Interviewer: The target is a DUF4274 domain-containing protein from Planctomycetia, possibly a single domain of it: MAISKKRQQEIIDLATPGVPPGTPEELWNDDAALTPLIRAADRKRNSWLASQTNPKELHLFAQNWHWDGGGGKPLQKLIANSHCDAGTMLHIFWYGCAEDYYFQYNTVKEIDWEHDREIFRLLRQIERKIVSADYATANIYFDPTPFVSMRDGRDEFARQIPELMYRPIGRKPRKK

The starting nanobody, numbered sequentially along its chain, is: EVQLVESGGGLVQAGGSLRLSCVASGIYVSIKFLAWYRQPPGNERDWVATILRSRPRYADSVKGRFTVSRDNAKNTLYLQMNSLEPEDTATYYCWDADNDIWGQGTLVTVSS

This is the structural model for those sequences.
């Protein structure tokens, strides 16, 4: 069943970190008022990620995730949800700029900035899950081909991306 | 509704420059994988450039001459094309990978 437009917007709002969407403008500079609102939004997001059972809604969340503001930790919760589809995991891997990380780093200890360490941990978790088939379903389509730009130089990568991660996953949608 | 609208194409002499724009609605350019493709007359679409999380990538044929960028406030993707050559003649399209949506295209003609 298709996700309604209202429900889509609710999920997009959940995927938006920081000051919650719709917060009155008079509060934007009021740290005392904003802090509990941000904490409540973070709790709502984390609870939703833990309890959501619809793979398509989890995928929509992933498609709308704000990487720079939100980092890798909420996506770690998403891929730990037993209803997260392998297509969603592969989407996250490639939207996470896996080539850039695997080209530069073999292990997380080589990374100085905590934001990048969080992302690399997430990518490594996805790699392990895809390679070991640690997922319940693989129905959501994702084709890595447009994201692959450094494969000709793969011998120079600090860490090799497994061949399986380059392959499409899921059921290709019908063309209109 | 997701829409992508390209503009900025035209006729230019070899060695010249153009800047193409792709205005998006229904999505945020800041979080999507967006790409420029081009279709030379009588040929298939070829990848030109992508930008993901502020990380640009370029086809070998355009490296050093083309620059992709975006303006998140205007929700617009740009392609700055310098040192244009006749083989750059094509209809240029922007593409949103998630929705598999293309713009209408903007024609660039480079004369010798």
């Amino acid at each position: 069943m298709a996700i309604s437009k209202k429900r889509q917007q609710e999920i997009i709002d959940l995927a938006t970190p920081g000051v919650p969407p719709g917060t009155p403008e008079e509060l934007w500079n009021d740290d005392a008022a904003l802090t509990p609102l941000i904490r409540a939004a973070d709790r709502k997001r984390n609870s939703w990620l833990a309890s959501q059972t619809n793979p398509k809604e989890l995928h929509l969340f992933a498609q709308n995730w704000h990487w720079d503001g939100g980092g890798g930790k909420p996506l770690q919760k998403l891929i730990a949800n037993s209803h997260c589809d392998a297509g969603t995991m592969l989407h996250i891997f490639w939207y996470g700029c896996a080539e850039d990380y695997y080209f530069q780093y073999n292990t997380v200890k080589e990374i100085d900035w905590e934001h990048d360490r969080e992302i690399f941990r997430l990518l490594r978790q996805i790699e392990r899950k895809i390679v070991s088939a640690d997922y319940a379903t693989a129905n959501i389509y994702f084709d890595p081909t447009p994201f692959v730009s450094m494969r000709d130089g793969r011998d120079e990568f600090a860490r090799q991306i497994p061949e399986l991660m380059y392959r499409p996953i899921g059921r290709k949608p019908r063309k209109k | 509704e997701v829409q992508l609208v390209e503009s900025g194409g035209g006729l230019v002499q070899a060695g010249g420059s153009l800047r193409l724009s792709c205005v998006a609605s229904g999505i945020y350019v800041s979080i999507k994988f967006l790409a420029w493709y081009r279709q030379p007359p009588g040929n298939e679409r070829d990848w030109v450039a992508t930008i993901l999380r502020s990380r640009p990538r370029y086809a070998d044929s355009v490296k050093g001459r083309f620059t992709v960028s975006r303006d998140n406030a205007k929700n617009t993707l740009y392609l700055q094309m310098n040192s244009l050559e006749p083989e750059d003649t094509a209809t240029y399209y922007c593409w949103d990978a998630d929705n598999d949506i293309w713009g209408q295209g903007t024609l660039v003609t480079v004369s010798s």

Designer: Nothing here is measured; all structures and effects on binding are a model's predictions.

Interviewer: What does L52I do in the binder's CDR2?

Designer: It is predicted to bind worse than the starting sequence. Isoleucine rests against target Y95, C97 and F147 just as leucine does, and binder R57 even gains a salt bridge to target E99, so the contacts don't explain the loss. Branching nearer the backbone may fit less comfortably.

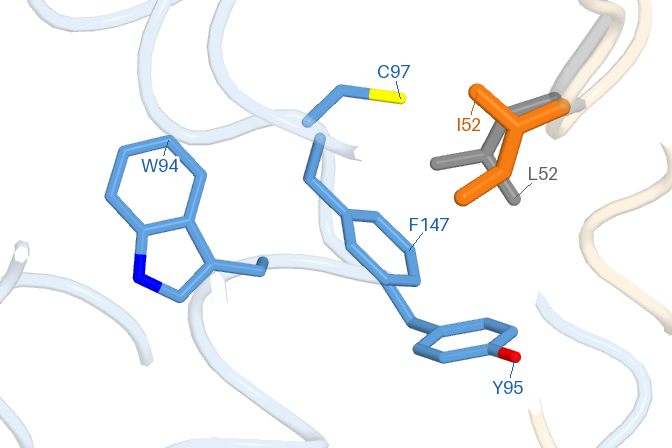
L52I beside target W94, Y95, C97 and F147, with the old side chain gray, the new one orange and target residues blue. The close-ups each come from a single predicted structure, whose polar contacts are dashed; the description keeps to bonds found in a majority of the models.

Interviewer: What about R57N/D98W, in CDR2 and CDR3?

Designer: It scores far below the parent sequence, with no reliable docking. Binder R57 forms a salt bridge with target D100 and a hydrogen bond to S149, while binder D98 lies against target Q63. The pair removes both charges and adds a bulky ring, so neither substitution can be singled out.

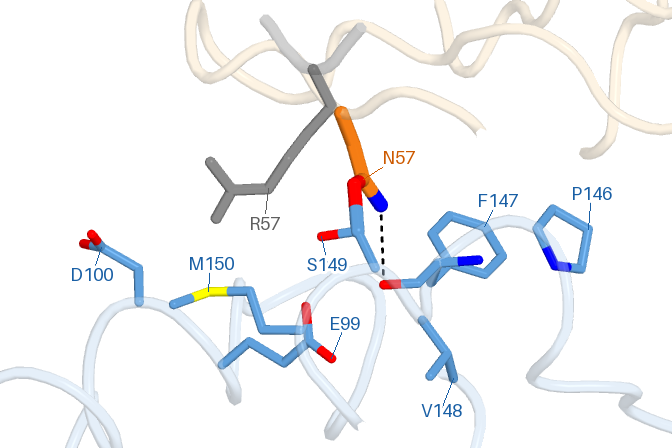
R57N with target E99, D100 and P146 through M150.

Interviewer: And I31N/R53K, in CDR1 and CDR2?

Designer: That is predicted to weaken binding greatly, leaving the pose uncertain. Binder I31 rests on target N64 and H66; binder R53 lies along target W67 and C97 and hydrogen-bonds to the G96 backbone. Asparagine offers less nonpolar surface and lysine lacks arginine's flat guanidinium group. Either could matter.

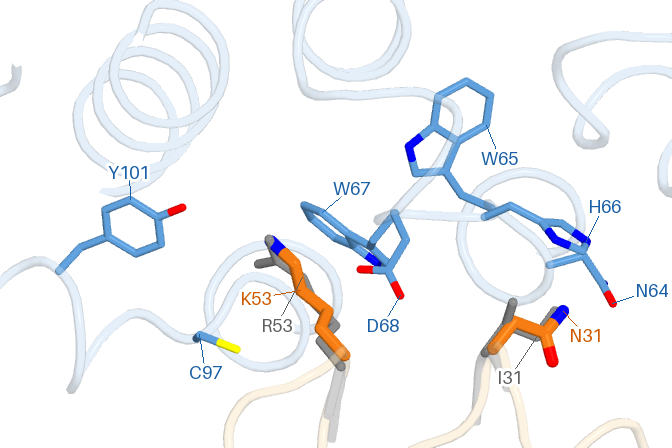
I31N/R53K with target N64 through D68, C97 and Y101.

Interviewer: How does R57G fare?

Designer: It is inferior by the score, and its placement is unresolved. Glycine has no side chain to reach target D100 or S149, and it may also loosen CDR2.

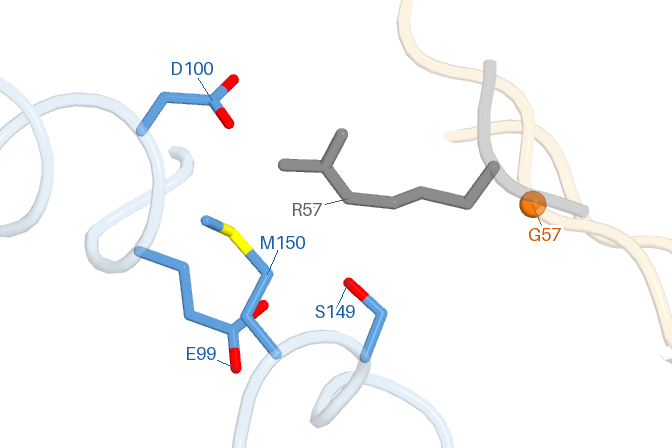
R57G with target E99, D100, S149 and M150.

Interviewer: What happens with its neighbor, P56I?

Designer: It is predicted to improve binding and becomes the parent sequence. Neither residue touches the target consistently. Binder R53 moves its hydrogen bond from the backbone of target G96 to that of Y95 and leaves C97, while binder R57 loses its salt bridge to target D100. Those changes don't explain a gain, but removing proline's constraint may let the loop settle differently.

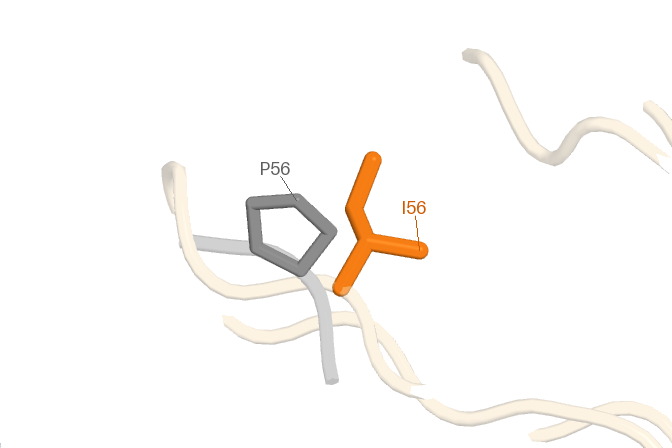
P56I, with no target residue close enough to draw.

Interviewer: With I56 in place, what does F33G/D98H do?

Designer: It is predicted to bind much worse, and no dependable complex emerges. Binder F33 in CDR1 nestles against target Y95, P146 and F147, so glycine probably leaves a hollow over that hydrophobic patch. Histidine simultaneously replaces the aspartate beside target Q63, so the cause remains ambiguous.

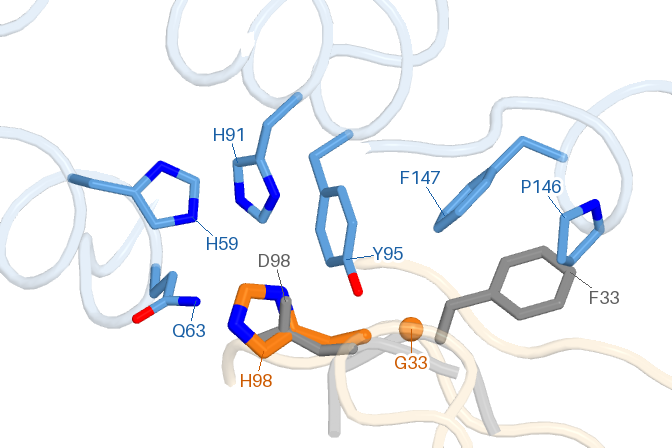
F33G/D98H with target H59, Q63, H91, Y95, P146 and F147.

Interviewer: And W95D in CDR3?

Designer: It scores far below the parent sequence, without a trustworthy pose. Binder W95 covers target P146, a typical pairing of an aromatic face with a proline ring. A small, charged aspartate is presumably a poor replacement on that nonpolar surface.

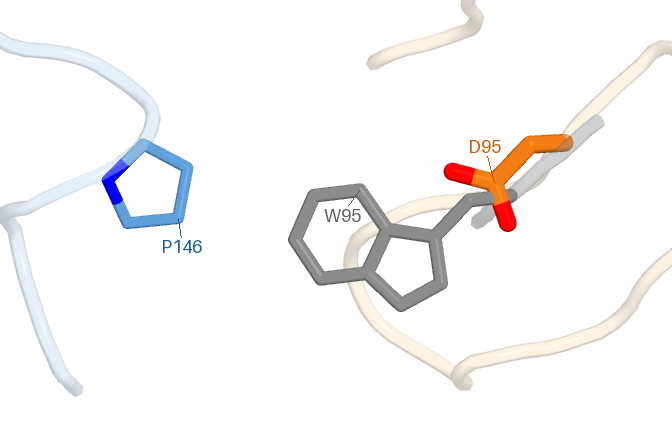
W95D with target P146.

Interviewer: What comes of S54D/R57N in CDR2?

Designer: The pair is superior by the score, and both substitutions carry forward. Position 54 has no lasting target contact before or after. Binder N57 touches target S149, as the arginine does in the parent sequence. With that arginine's salt bridge already gone, replacing it may cost little. The contacts don't account for the gain, and neither substitution can claim it alone.

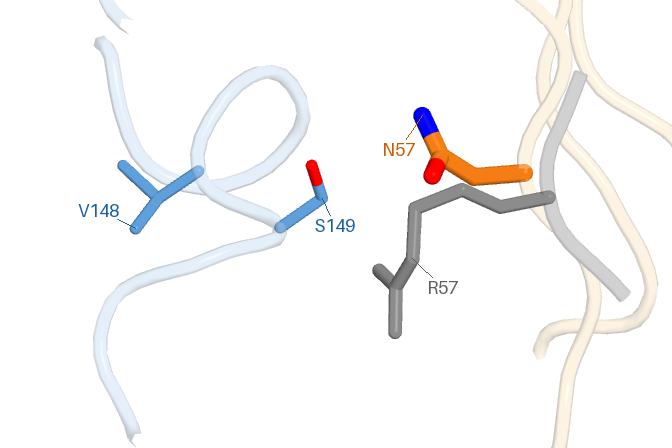
R57N with target V148 and S149.

Interviewer: In CDR1, what does K32R do?

Designer: It is predicted to impair binding severely. Arginine keeps lysine's hydrogen bond to the target Q63 backbone and adds one to N64. Binder L52 gains contact with target F147, and binder D98 shifts from target Q63 to Y95. That shift could reflect crowding by the larger group, but the contacts don't explain so large a drop.

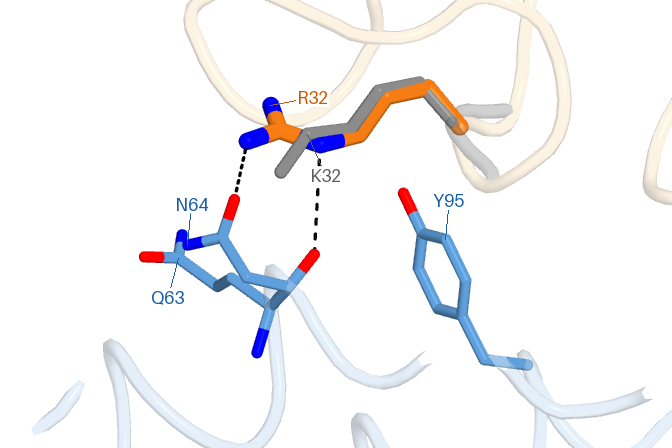
K32R with target Q63, N64 and Y95.

Interviewer: And the opposite charge, K32D?

Designer: It is far inferior by the score, with no credible docking. Aspartate is short and cannot donate lysine's hydrogen bond to the target Q63 backbone. Together with K32R, this suggests the site needs lysine's particular shape as well as a donor.

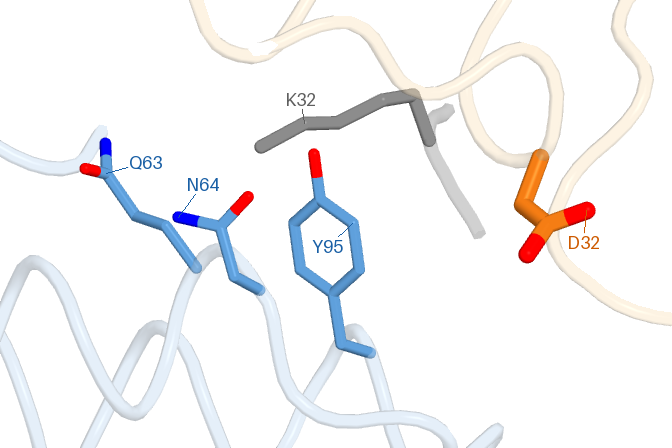
K32D laid onto the earlier design's pose, with target Q63, N64 and Y95.

Interviewer: How does F33M compare?

Designer: It is predicted to bind far worse, and the pose is uncertain. Methionine is hydrophobic but flexible, and probably cannot reproduce a flat ring's fit against target Y95, P146 and F147.

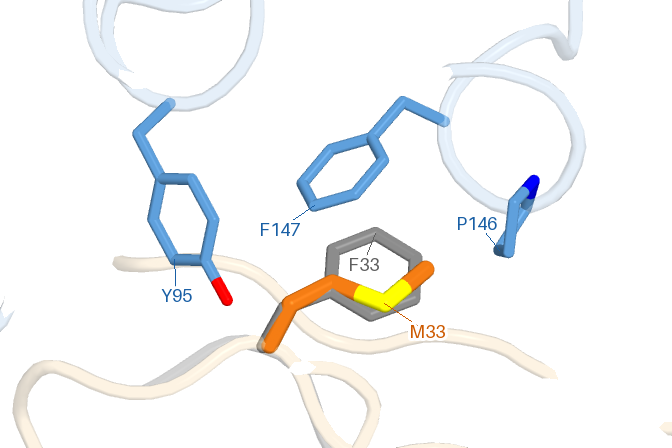
F33M with target Y95, P146 and F147.

Interviewer: What about A97W in CDR3?

Designer: It scores well below the parent sequence, a large drop. Alanine touches only target F147, whereas tryptophan also reaches Y95, D143 and P146. Binder L52 and R53 gain contacts with target F147 and C97 respectively, but binder W95 loses target P146. The new indole may be displacing its neighbor.

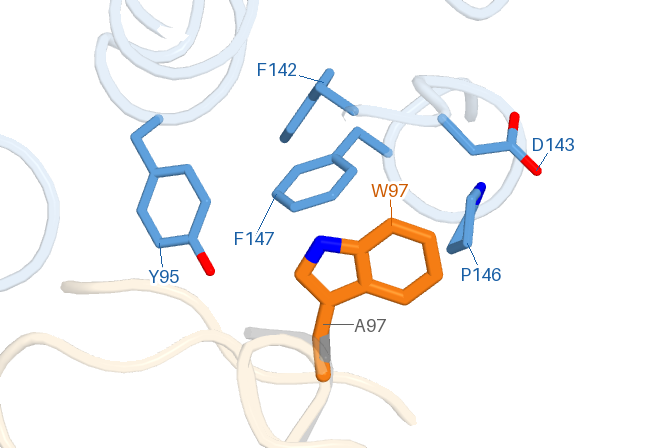
A97W with target Y95, F142, D143, P146 and F147.

Interviewer: What does F33L give?

Designer: It is predicted to weaken binding sharply, with no convincing pose. Like methionine, leucine keeps the hydrophobicity but drops the ring, which suggests that target Y95, P146 and F147 favor an aromatic partner here.

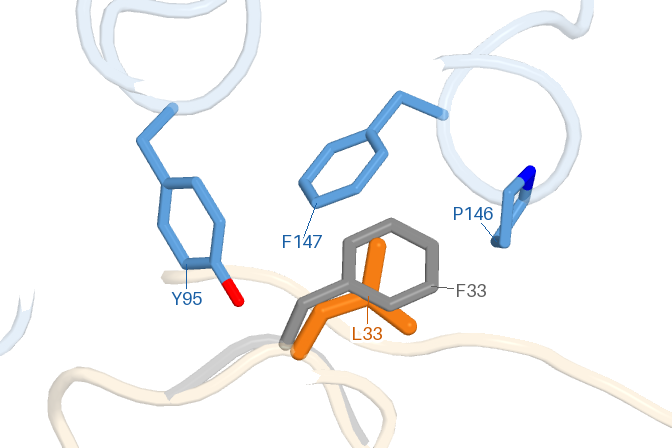
F33L with target Y95, P146 and F147.

Interviewer: And N57L in CDR2?

Designer: It is much inferior by the score, and cannot be placed reliably. Binder N57 sits against target S149, a polar loop residue. Leucine is similar in size but nonpolar, so this position may prefer a polar side chain, as the glycine result also allows.

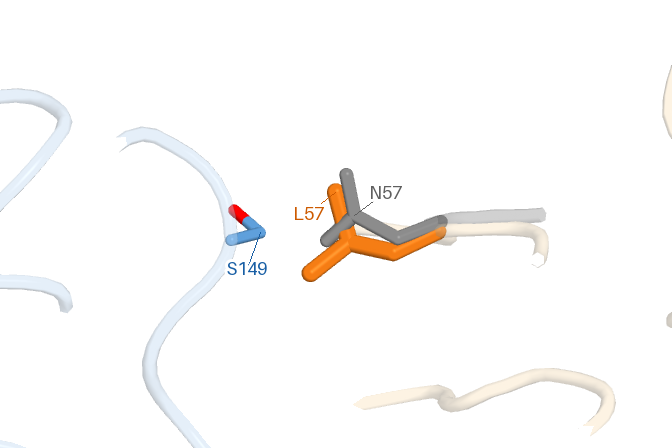
N57L with target S149.

Interviewer: What does A97Y do?

Designer: It is predicted to strengthen binding and is kept. Where alanine meets only target F147, tyrosine spans F142, P146 and F147 and hydrogen-bonds to the D143 backbone. Binder L52 gains contact with target F147, and binder W95 stays on target P146. The narrower ring seems to fill this space without the displacement seen with tryptophan.

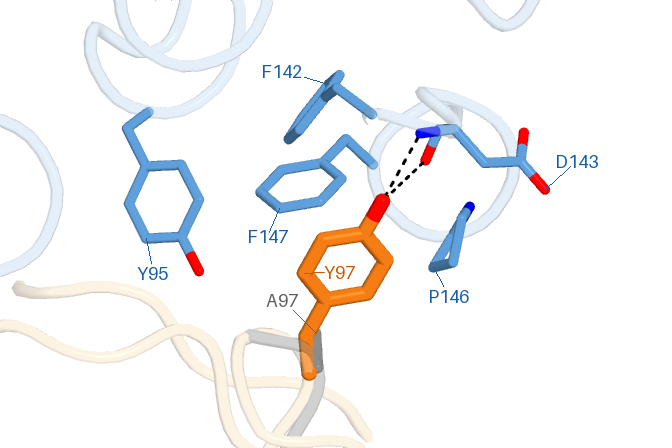
A97Y with target Y95, F142, D143, P146 and F147.

Interviewer: Which design comes out best overall?

Designer: S54D/P56I/R57N/A97Y, which scores far above the start and has a confidently predicted interface: EVQLVESGGGLVQAGGSLRLSCVASGIYVSIKFLAWYRQPPGNERDWVATILRDRINYADSVKGRFTVSRDNAKNTLYLQMNSLEPEDTATYYCWDYDNDIWGQGTLVTVSS

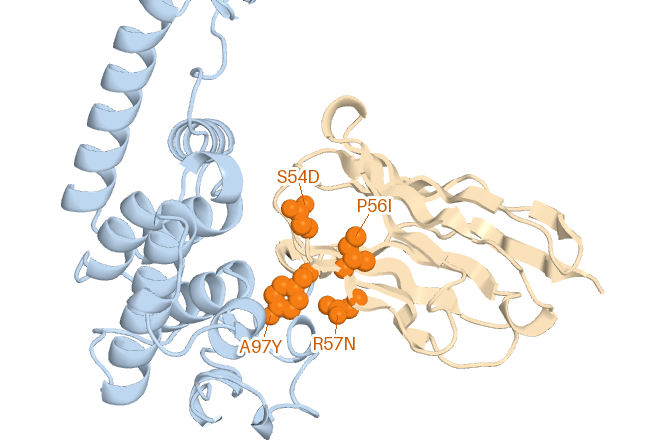
The final complex, with the target pale blue, the binder pale orange and side chains that differ from the start as orange spheres.

Interviewer: So what does this target want from a binder?

Designer: The predictions favor aromatic cover for the target's helical Y95, P146 and F147: phenylalanine at binder 33, tryptophan at 95 and tyrosine at 97, with leucine at 52 alongside. They also favor lysine at binder 32, bonded to the target Q63 backbone, next to I31 against target N64 and H66.

Charged contacts surround that core in the final model. Binder R53 pairs with target D68, binder R55 with target E99 and D100, and binder D100 with target K175, while binder D98 hydrogen-bonds to target Y95. None of these is tested in isolation. In CDR2, isoleucine is favored over proline at 56, and the D54/N57 pair is favored with it, though none of them holds a steady target contact in the final model.

The predictions argue against losing the rings at binder 33 or 95, arginine or aspartate at 32, isoleucine at 52, glycine or leucine at 57, and tryptophan at 97. Extra contacts alone do not ensure better predicted binding, especially when existing ones are lost.